Minibinder design against a four-helix bundle copper-binding protein

The target was a four-helix bundle copper-binding protein from Pseudomonadota.

Target sequence: MSEKEIESKKQQQEKEGISRRDVLLGMGAAATMAYAGSASAAAKGHDHSKHSTQLTDVMDGVNACLDKGRRCIAHCMVSFTEGDTELAECASKAQEMMSVCGGFAYLVASNSSYTKEYAQICEKVCEDCAKECKKHEKHIECDACGKACDDLVDAIKLSIS

Starting binder sequence: SSSKEKVVKIAIAFMNGDFNKTGELFDDLEDEDDDDIVDKVLEILEALQAGDFETAAKIMKEIS

Predicted starting complex, target first:
Amino acid sequence: MSEKEIESKKQQQEKEGISRRDVLLGMGAAATMAYAGSASAAAKGHDHSKHSTQLTDVMDGVNACLDKGRRCIAHCMVSFTEGDTELAECASKAQEMMSVCGGFAYLVASNSSYTKEYAQICEKVCEDCAKECKKHEKHIECDACGKACDDLVDAIKLSIS
Amino acid sequence: SSSKEKVVKIAIAFMNGDFNKTGELFDDLEDEDDDDIVDKVLEILEALQAGDFETAAKIMKEIS
Repeated sequence: MSEKEIESKKQQQEKEGISRRDVLLGMGAAATMAYAGSASAAAKGHDHSKHSTQLTDVMDGVNACLDKGRRCIAHCMVSFTEGDTELAECASKAQEMMSVCGGFAYLVASNSSYTKEYAQICEKVCEDCAKECKKHEKHIECDACGKACDDLVDAIKLSIS
Repeated sequence: SSSKEKVVKIAIAFMNGDFNKTGELFDDLEDEDDDDIVDKVLEILEALQAGDFETAAKIMKEIS
């Protein structure tokens, strides 16, 4: 066998040597970089009641959206394995909402100068999420997520502008 | 538990950002299930990571 053939087989074996676990760990590492702060906060509960917030209603609304969004997505995963794929767009909007609202939670809690500008984006994302969730209101988890989104939009309009 | 239940638990842990739990559940799947199901779970997680819930739903439906 020529040295070219041996080297080609080594490259192919190295590519084929990537285990499924290595692929999974790679996905987790990328996701961890994107959500490192959020995952830590969710896991340990840097939920300190000593936080001085002047926007308590907005923060409560954000936390409700994150809780109901998580429950909604879990319900969608179950529904998918039961053959009900009509919830795919609802899951997509809920995940988008949670990603945006997760960032918003930090800005609100820290009294960031970017809170007002970011709130406008959060309103639009929440309105779109609520619109999609209402199409599926027969699912308690989707209905609850949509209502939490509406409540957050109302809290933002009353407290931030 | 059934392969469907394992797949759901993995997907939920992944969507919650609990990647330690995701890895633990995935290792259990590799030990207990067909290579075909394990490959499909990787495709599901790749789709979920990309926000492609339509593809994830189709694959999850096929496993059941």

None of these binders was made or assayed, so all structures and effects on binding are predictions.

The Lys4Asp/Phe26Leu/Phe53Pro/Ser64Pro mutant was expected to be a weaker binder than the starting design, which remained the parent sequence. It had no reliable pose. Phe53, in binder helix 4, had rested against target Met77, Ala88, Ala91, Ser92 and Gln95, and Phe26 against target Arg20 and Leu24. Lys4 and Ser64 had both contacted target Thr81. Proline removes the aromatic ring at 53 and tends to break helices, making it a plausible cause, though untested alone.

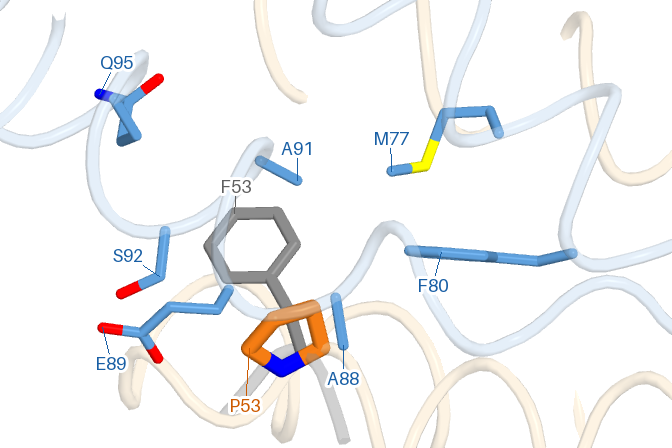
Phe53Pro laid onto the parent's pose near target Met77, Ala88, Ser92 and Gln95, with the old side chain gray, the new one orange and target residues blue. In every panel, a dashed line is a polar contact in that particular model; only those that persist from model to model count as bonds in the text.

Asp35Glu was expected to bind about as well as the parent sequence and was not kept. This helix 3 swap lengthened the side chain while preserving its charge, and neither version contacted the target steadily.

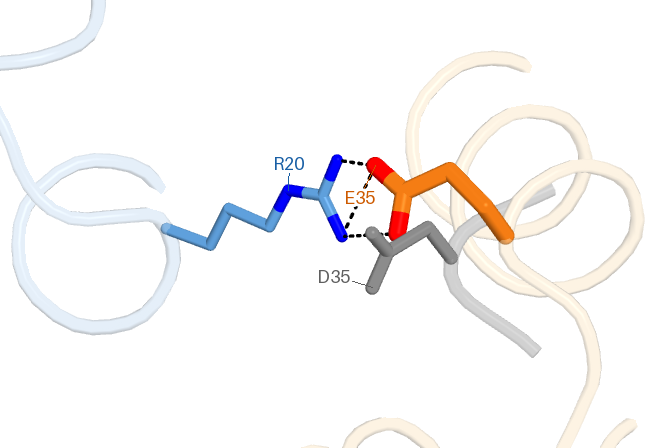
Asp35Glu near target Arg20.

Glu30Ala also left predicted binding essentially unchanged and was set aside. The glutamate, in binder helix 2, had only grazed target Arg20, so there was apparently little to lose when alanine made no lasting contact.

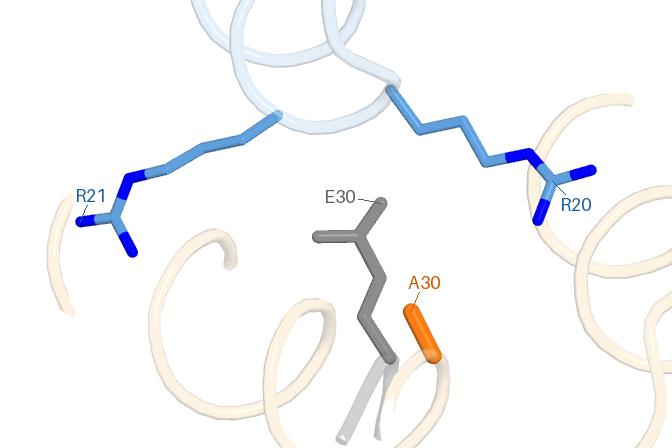
Glu30Ala near target Arg20 and Arg21.

With Val8Leu/Asp27Trp, a weaker binder was expected, and the parent sequence stayed. Val8 in helix 1 had packed against target Val78 and Thr81, while Asp27 in helix 2 had formed a salt bridge with target Arg21. Both swaps added bulk and one removed a charge pair, but the mutant could not be placed confidently enough to show which mattered.

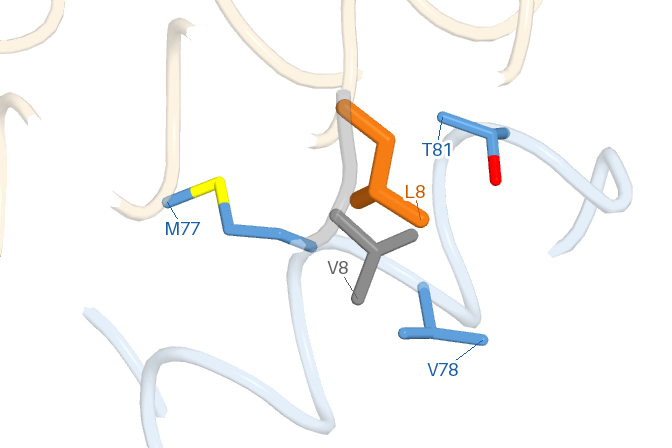
Val8Leu near target Met77, Val78 and Thr81.

Lys4Phe/Ala11Glu/Val38Ala/Leu45Val was expected to be a weaker binder and was dropped. Its pose was uncertain. In the parent sequence, Ala11 lay against target Met77 and Leu45 against target Met27, while Lys4 touched target Thr81 and Val38 brushed target Arg20. Putting a charge beside one methionine and shortening the side chain beside the other may both have spoiled nonpolar packing.

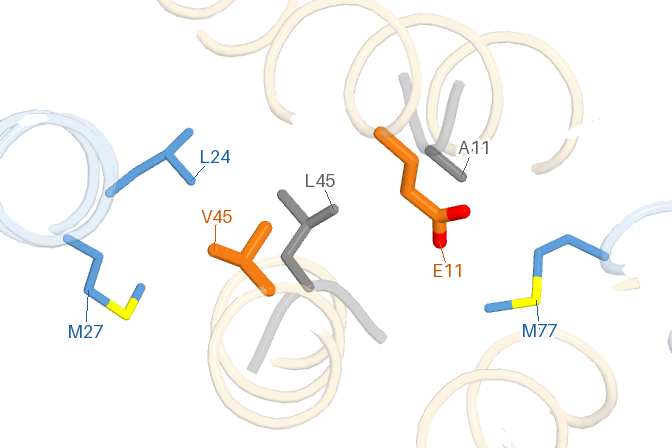
Leu45Val and Ala11Glu with target Leu24, Met27 and Met77.

Val8Trp/Asn16Glu gave a mutant expected to bind more weakly, with no dependable pose, and it was discarded. Asn16 in helix 1 had lain against target Arg70, a potential charge partner for glutamate, but no net benefit appeared. Both mutants that enlarged Val8 had now fared poorly, suggesting limited room by target Val78 and Thr81, although each included another swap.

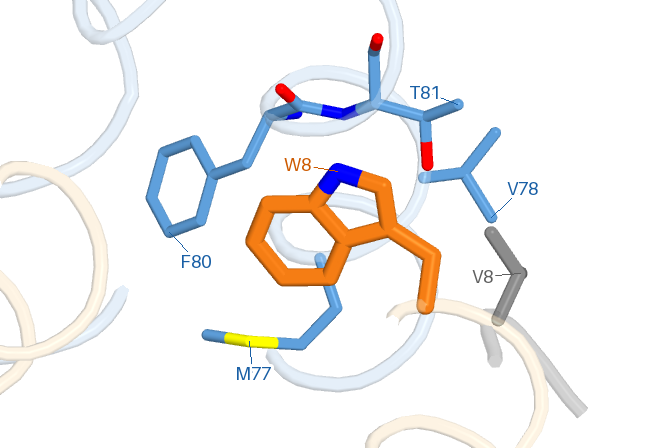
Val8Trp near target Met77, Val78, Phe80 and Thr81.

Phe19Tyr/Asp27Leu was expected to be neither a stronger nor a weaker binder, so the parent sequence stood. In binder helix 2, Tyr19 kept the phenylalanine's contact with target Ala31 but lost target Gly28. Leu27 only skimmed target Arg21, and binder Ser64 gained packing against target Thr81. The Asp27 salt bridge thus seemed dispensable, at least in this combination.

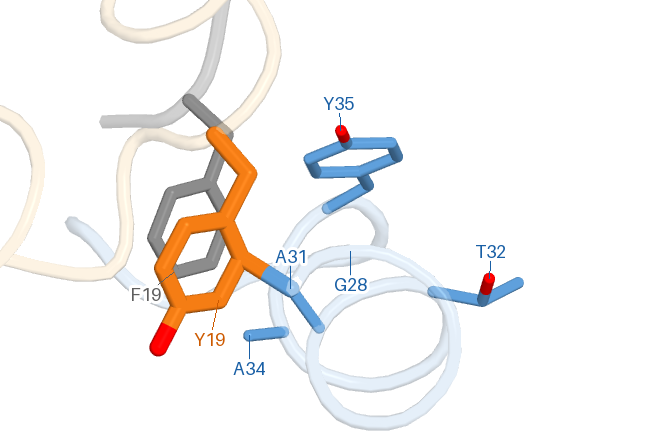
Phe19Tyr near target Gly28, Ala31 and Thr32.

A weaker binder was expected from Val38Ser/Ala57Gln, which was not retained and had no well-defined pose. Val38 had made only marginal contact with target Arg20, whereas Ala57 in helix 4 had sat against target Phe80 and Thr85. A long polar side chain may not have fitted where that methyl group had been.

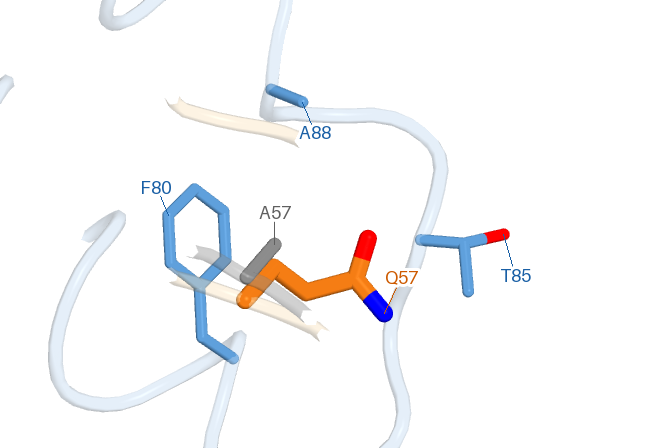
Ala57Gln near target Phe80, Thr85 and Ala88.

Ala57Phe/Met60Asn was likewise expected to be a weaker binder and was left behind. No trustworthy pose emerged. Met60, a turn further along binder helix 4, had covered target Met77, Phe80 and Thr81. Asparagine is short and polar for such a patch, and phenylalanine could have crowded position 57, so either swap might have been responsible.

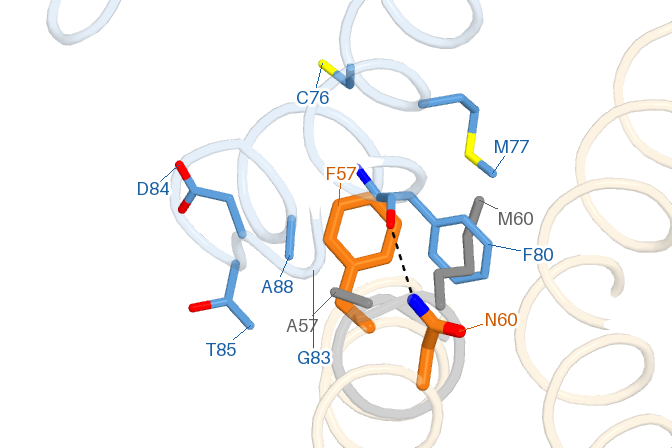
Ala57Phe and Met60Asn near target Met77, Phe80 and Thr85.

For Glu46His/Met60Lys, the expectation was a weaker binder, and the parent sequence was unchanged. Glu46 in helix 3 had leaned on target Met27. Lysine is roughly as long as methionine but would bring a charge toward target Met77 and Phe80, which may explain the lack of a reliable pose, though the histidine could have contributed.

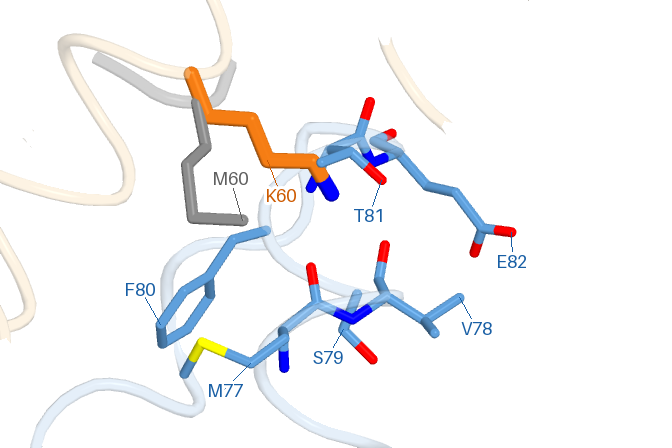
Met60Lys laid onto the parent's pose near target Met77, Phe80 and Thr81.

Met15Asn/Asn16Phe was expected to be a stronger binder and became the parent sequence. Met15 in helix 1 had packed against target Ile73 and Gln95. Asn15 instead hydrogen-bonded to that glutamine and touched target Met77. Phe16 kept the contact with target Arg70 and reached target Ile73 and Met98. Binder Phe53 also gained target Ile73, while it and Ala11 lost target Met77. The pair appeared to match the surface better, with an amide facing an amide and a ring covering nonpolar groups, but neither swap was tested separately.

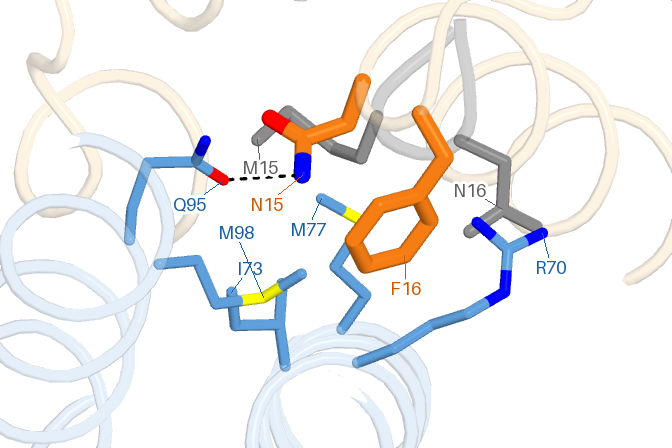
Met15Asn and Asn16Phe with target Arg70, Ile73, Met77, Gln95 and Met98.

Phe53Trp, also expected to be a stronger binder, was carried forward. Tryptophan retained the contacts with target Ile73, Ala88, Ala91, Ser92 and Gln95 and added target Met77 and Phe80. Elsewhere, binder Lys4 gained a hydrogen bond to the backbone of target Thr81, and Ile12 lost target Met77. The benefit belonged to this single swap, probably because the larger ring filled a broad hollow more completely.

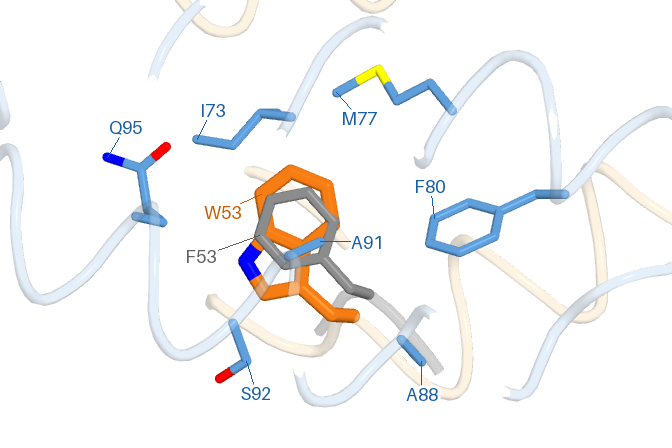
Phe53Trp among target Ile73, Met77, Phe80, Ala88, Ala91, Ser92 and Gln95.

Met60Ala was expected to be a weaker binder than the new parent sequence and was not adopted. Alanine still touched target Phe80 but no longer reached target Met77 or Thr81, and the hydrogen bond from binder Lys4 disappeared. Together with the asparagine and lysine mutants, this suggested that position 60 needed both length and nonpolar character.

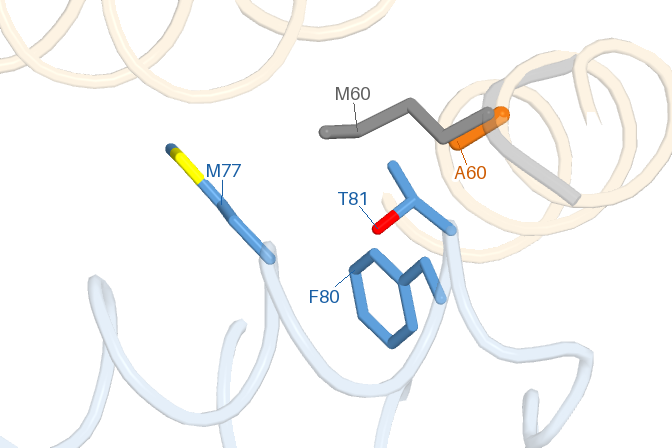
Met60Ala near target Met77, Phe80 and Thr81.

Ile12Leu yielded a mutant expected to be a stronger binder, and it replaced the parent sequence. In helix 1, isoleucine had by then been touching only target Ala74, whereas leucine also reached target Ile73 and Met77. Binder Val8 lost its contact with target Thr81. The two side chains are the same size, so leucine's more distant branch point, and perhaps its preference for helices, probably made the difference.

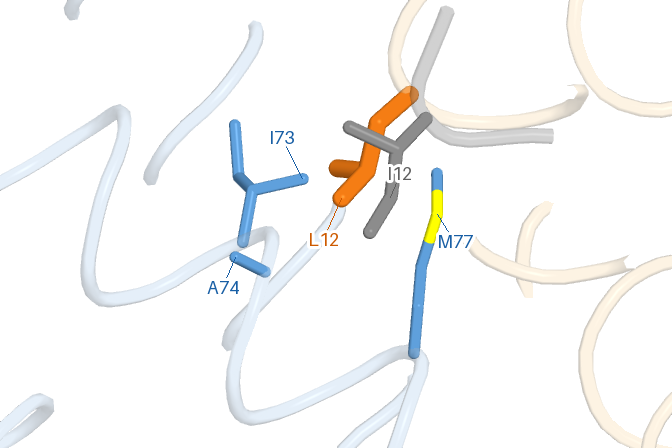
Ile12Leu with target Ile73, Ala74 and Met77.

Ile10Thr/Asp31Glu/Glu32Lys/Lys61Ala was expected to be a stronger binder, and all four swaps entered the parent sequence. Binder positions 10, 31 and 32 had no steady target contact before or after. In helix 4, Ala61 gave up the lysine's packing against target Gly83 and Thr85 but kept a backbone-to-backbone hydrogen bond with target Phe80. Binder Glu30 settled against target Arg20, and Asn15 lost target Met77. These contacts did not explain the improvement, and no individual swap could be credited.

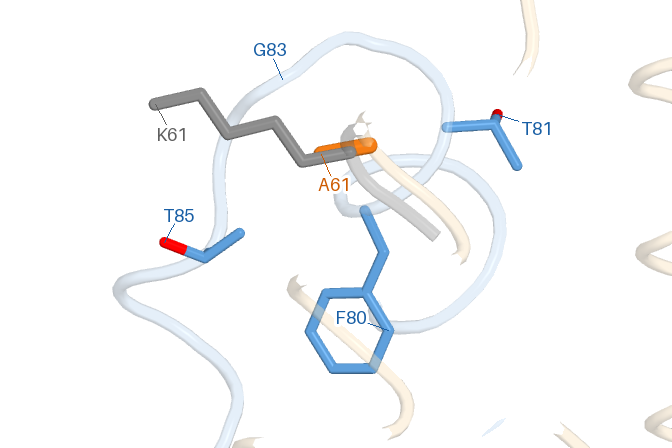
Lys61Ala near target Phe80, Thr81, Gly83 and Thr85.

Leu12Lys/Phe19Val was expected to be a much weaker binder and was discarded. It could not be positioned with confidence. Lysine introduced a charge where Leu12 had met target Ile73, Ala74 and Met77, and valine removed the ring that had lain over target Gly28 and Thr32. Disturbing two separate patches at once may account for the large drop.

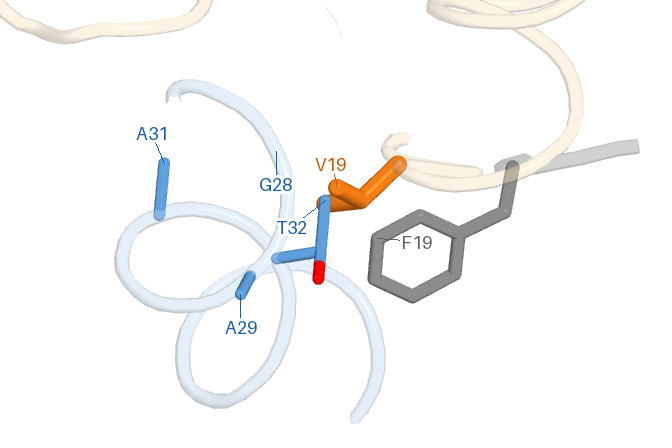
Phe19Val laid onto the parent's pose near target Gly28, Ala31 and Thr32.

Phe26Tyr was expected to be a comparable binder to the parent sequence and was not kept. The ring in binder helix 2 traded target Arg20 and Leu24 for target Arg21. Binder Phe14 and Thr22 picked up target Leu25, and Glu46 formed a salt bridge with target Arg20. Meanwhile, binder Asp35 lost its salt bridge to that arginine, and Glu30 and Val38 lost their packing against it. The gains and losses apparently balanced.

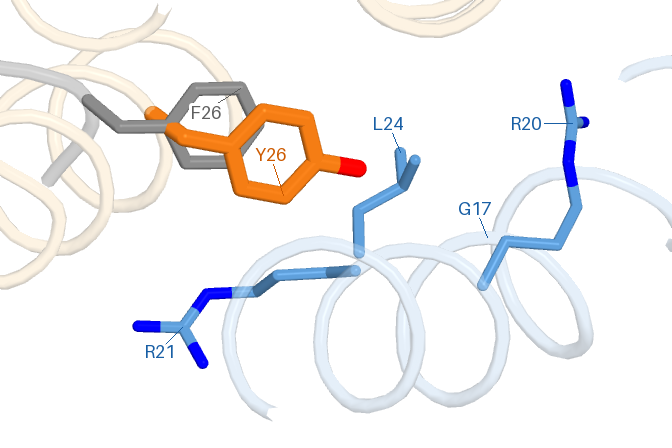
Phe26Tyr near target Arg20, Arg21 and Leu24.

The best design overall carried Ile10Thr/Ile12Leu/Met15Asn/Asn16Phe/Asp31Glu/Glu32Lys/Phe53Trp/Lys61Ala. It had a confidently modelled interface and was expected to be a far stronger binder than the starting design.

Final binder sequence: SSSKEKVVKTALAFNFGDFNKTGELFDDLEEKDDDDIVDKVLEILEALQAGDWETAAKIMAEIS

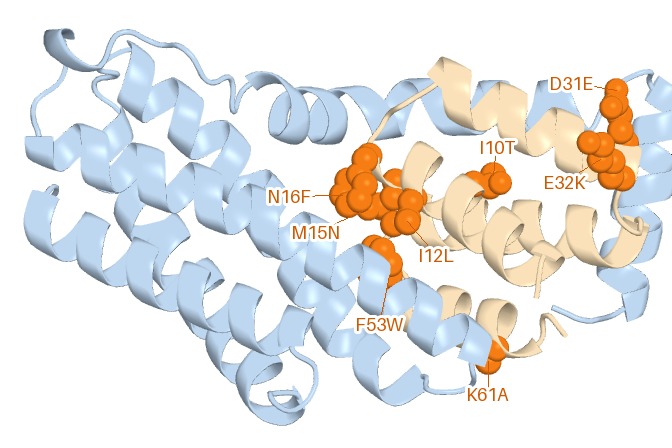
The final complex, with the target pale blue, the binder pale orange and side chains that differ from the start as orange spheres.

The predictions favored close nonpolar packing around target Ile73, Met77 and Phe80. The clearest support, from single swaps, was for a large aromatic at binder position 53, leucine at 12 and a long nonpolar residue such as methionine at 60. Asn15, bonding to target Gln95, and Phe16, covering target Arg70, Ile73 and Met98, were favored as a pair. Mutants with combined swaps suggested, less firmly, keeping binder positions 8, 11 and 57 small.

On the other patch, the modelled interface used a binder aromatic at 19 near target Gly28, another at 26 beside the target arginines, and Leu45 against target Met27. Binder Asp27, Asp35 and Asp39 paired with target Arg21 and Arg20, but the salt bridges from 27 and 35 seemed replaceable. The predictions argued against shortening Met60 and, more tentatively, against charges at binder positions 11, 12 or 60, proline at 53 and removing the ring at 19.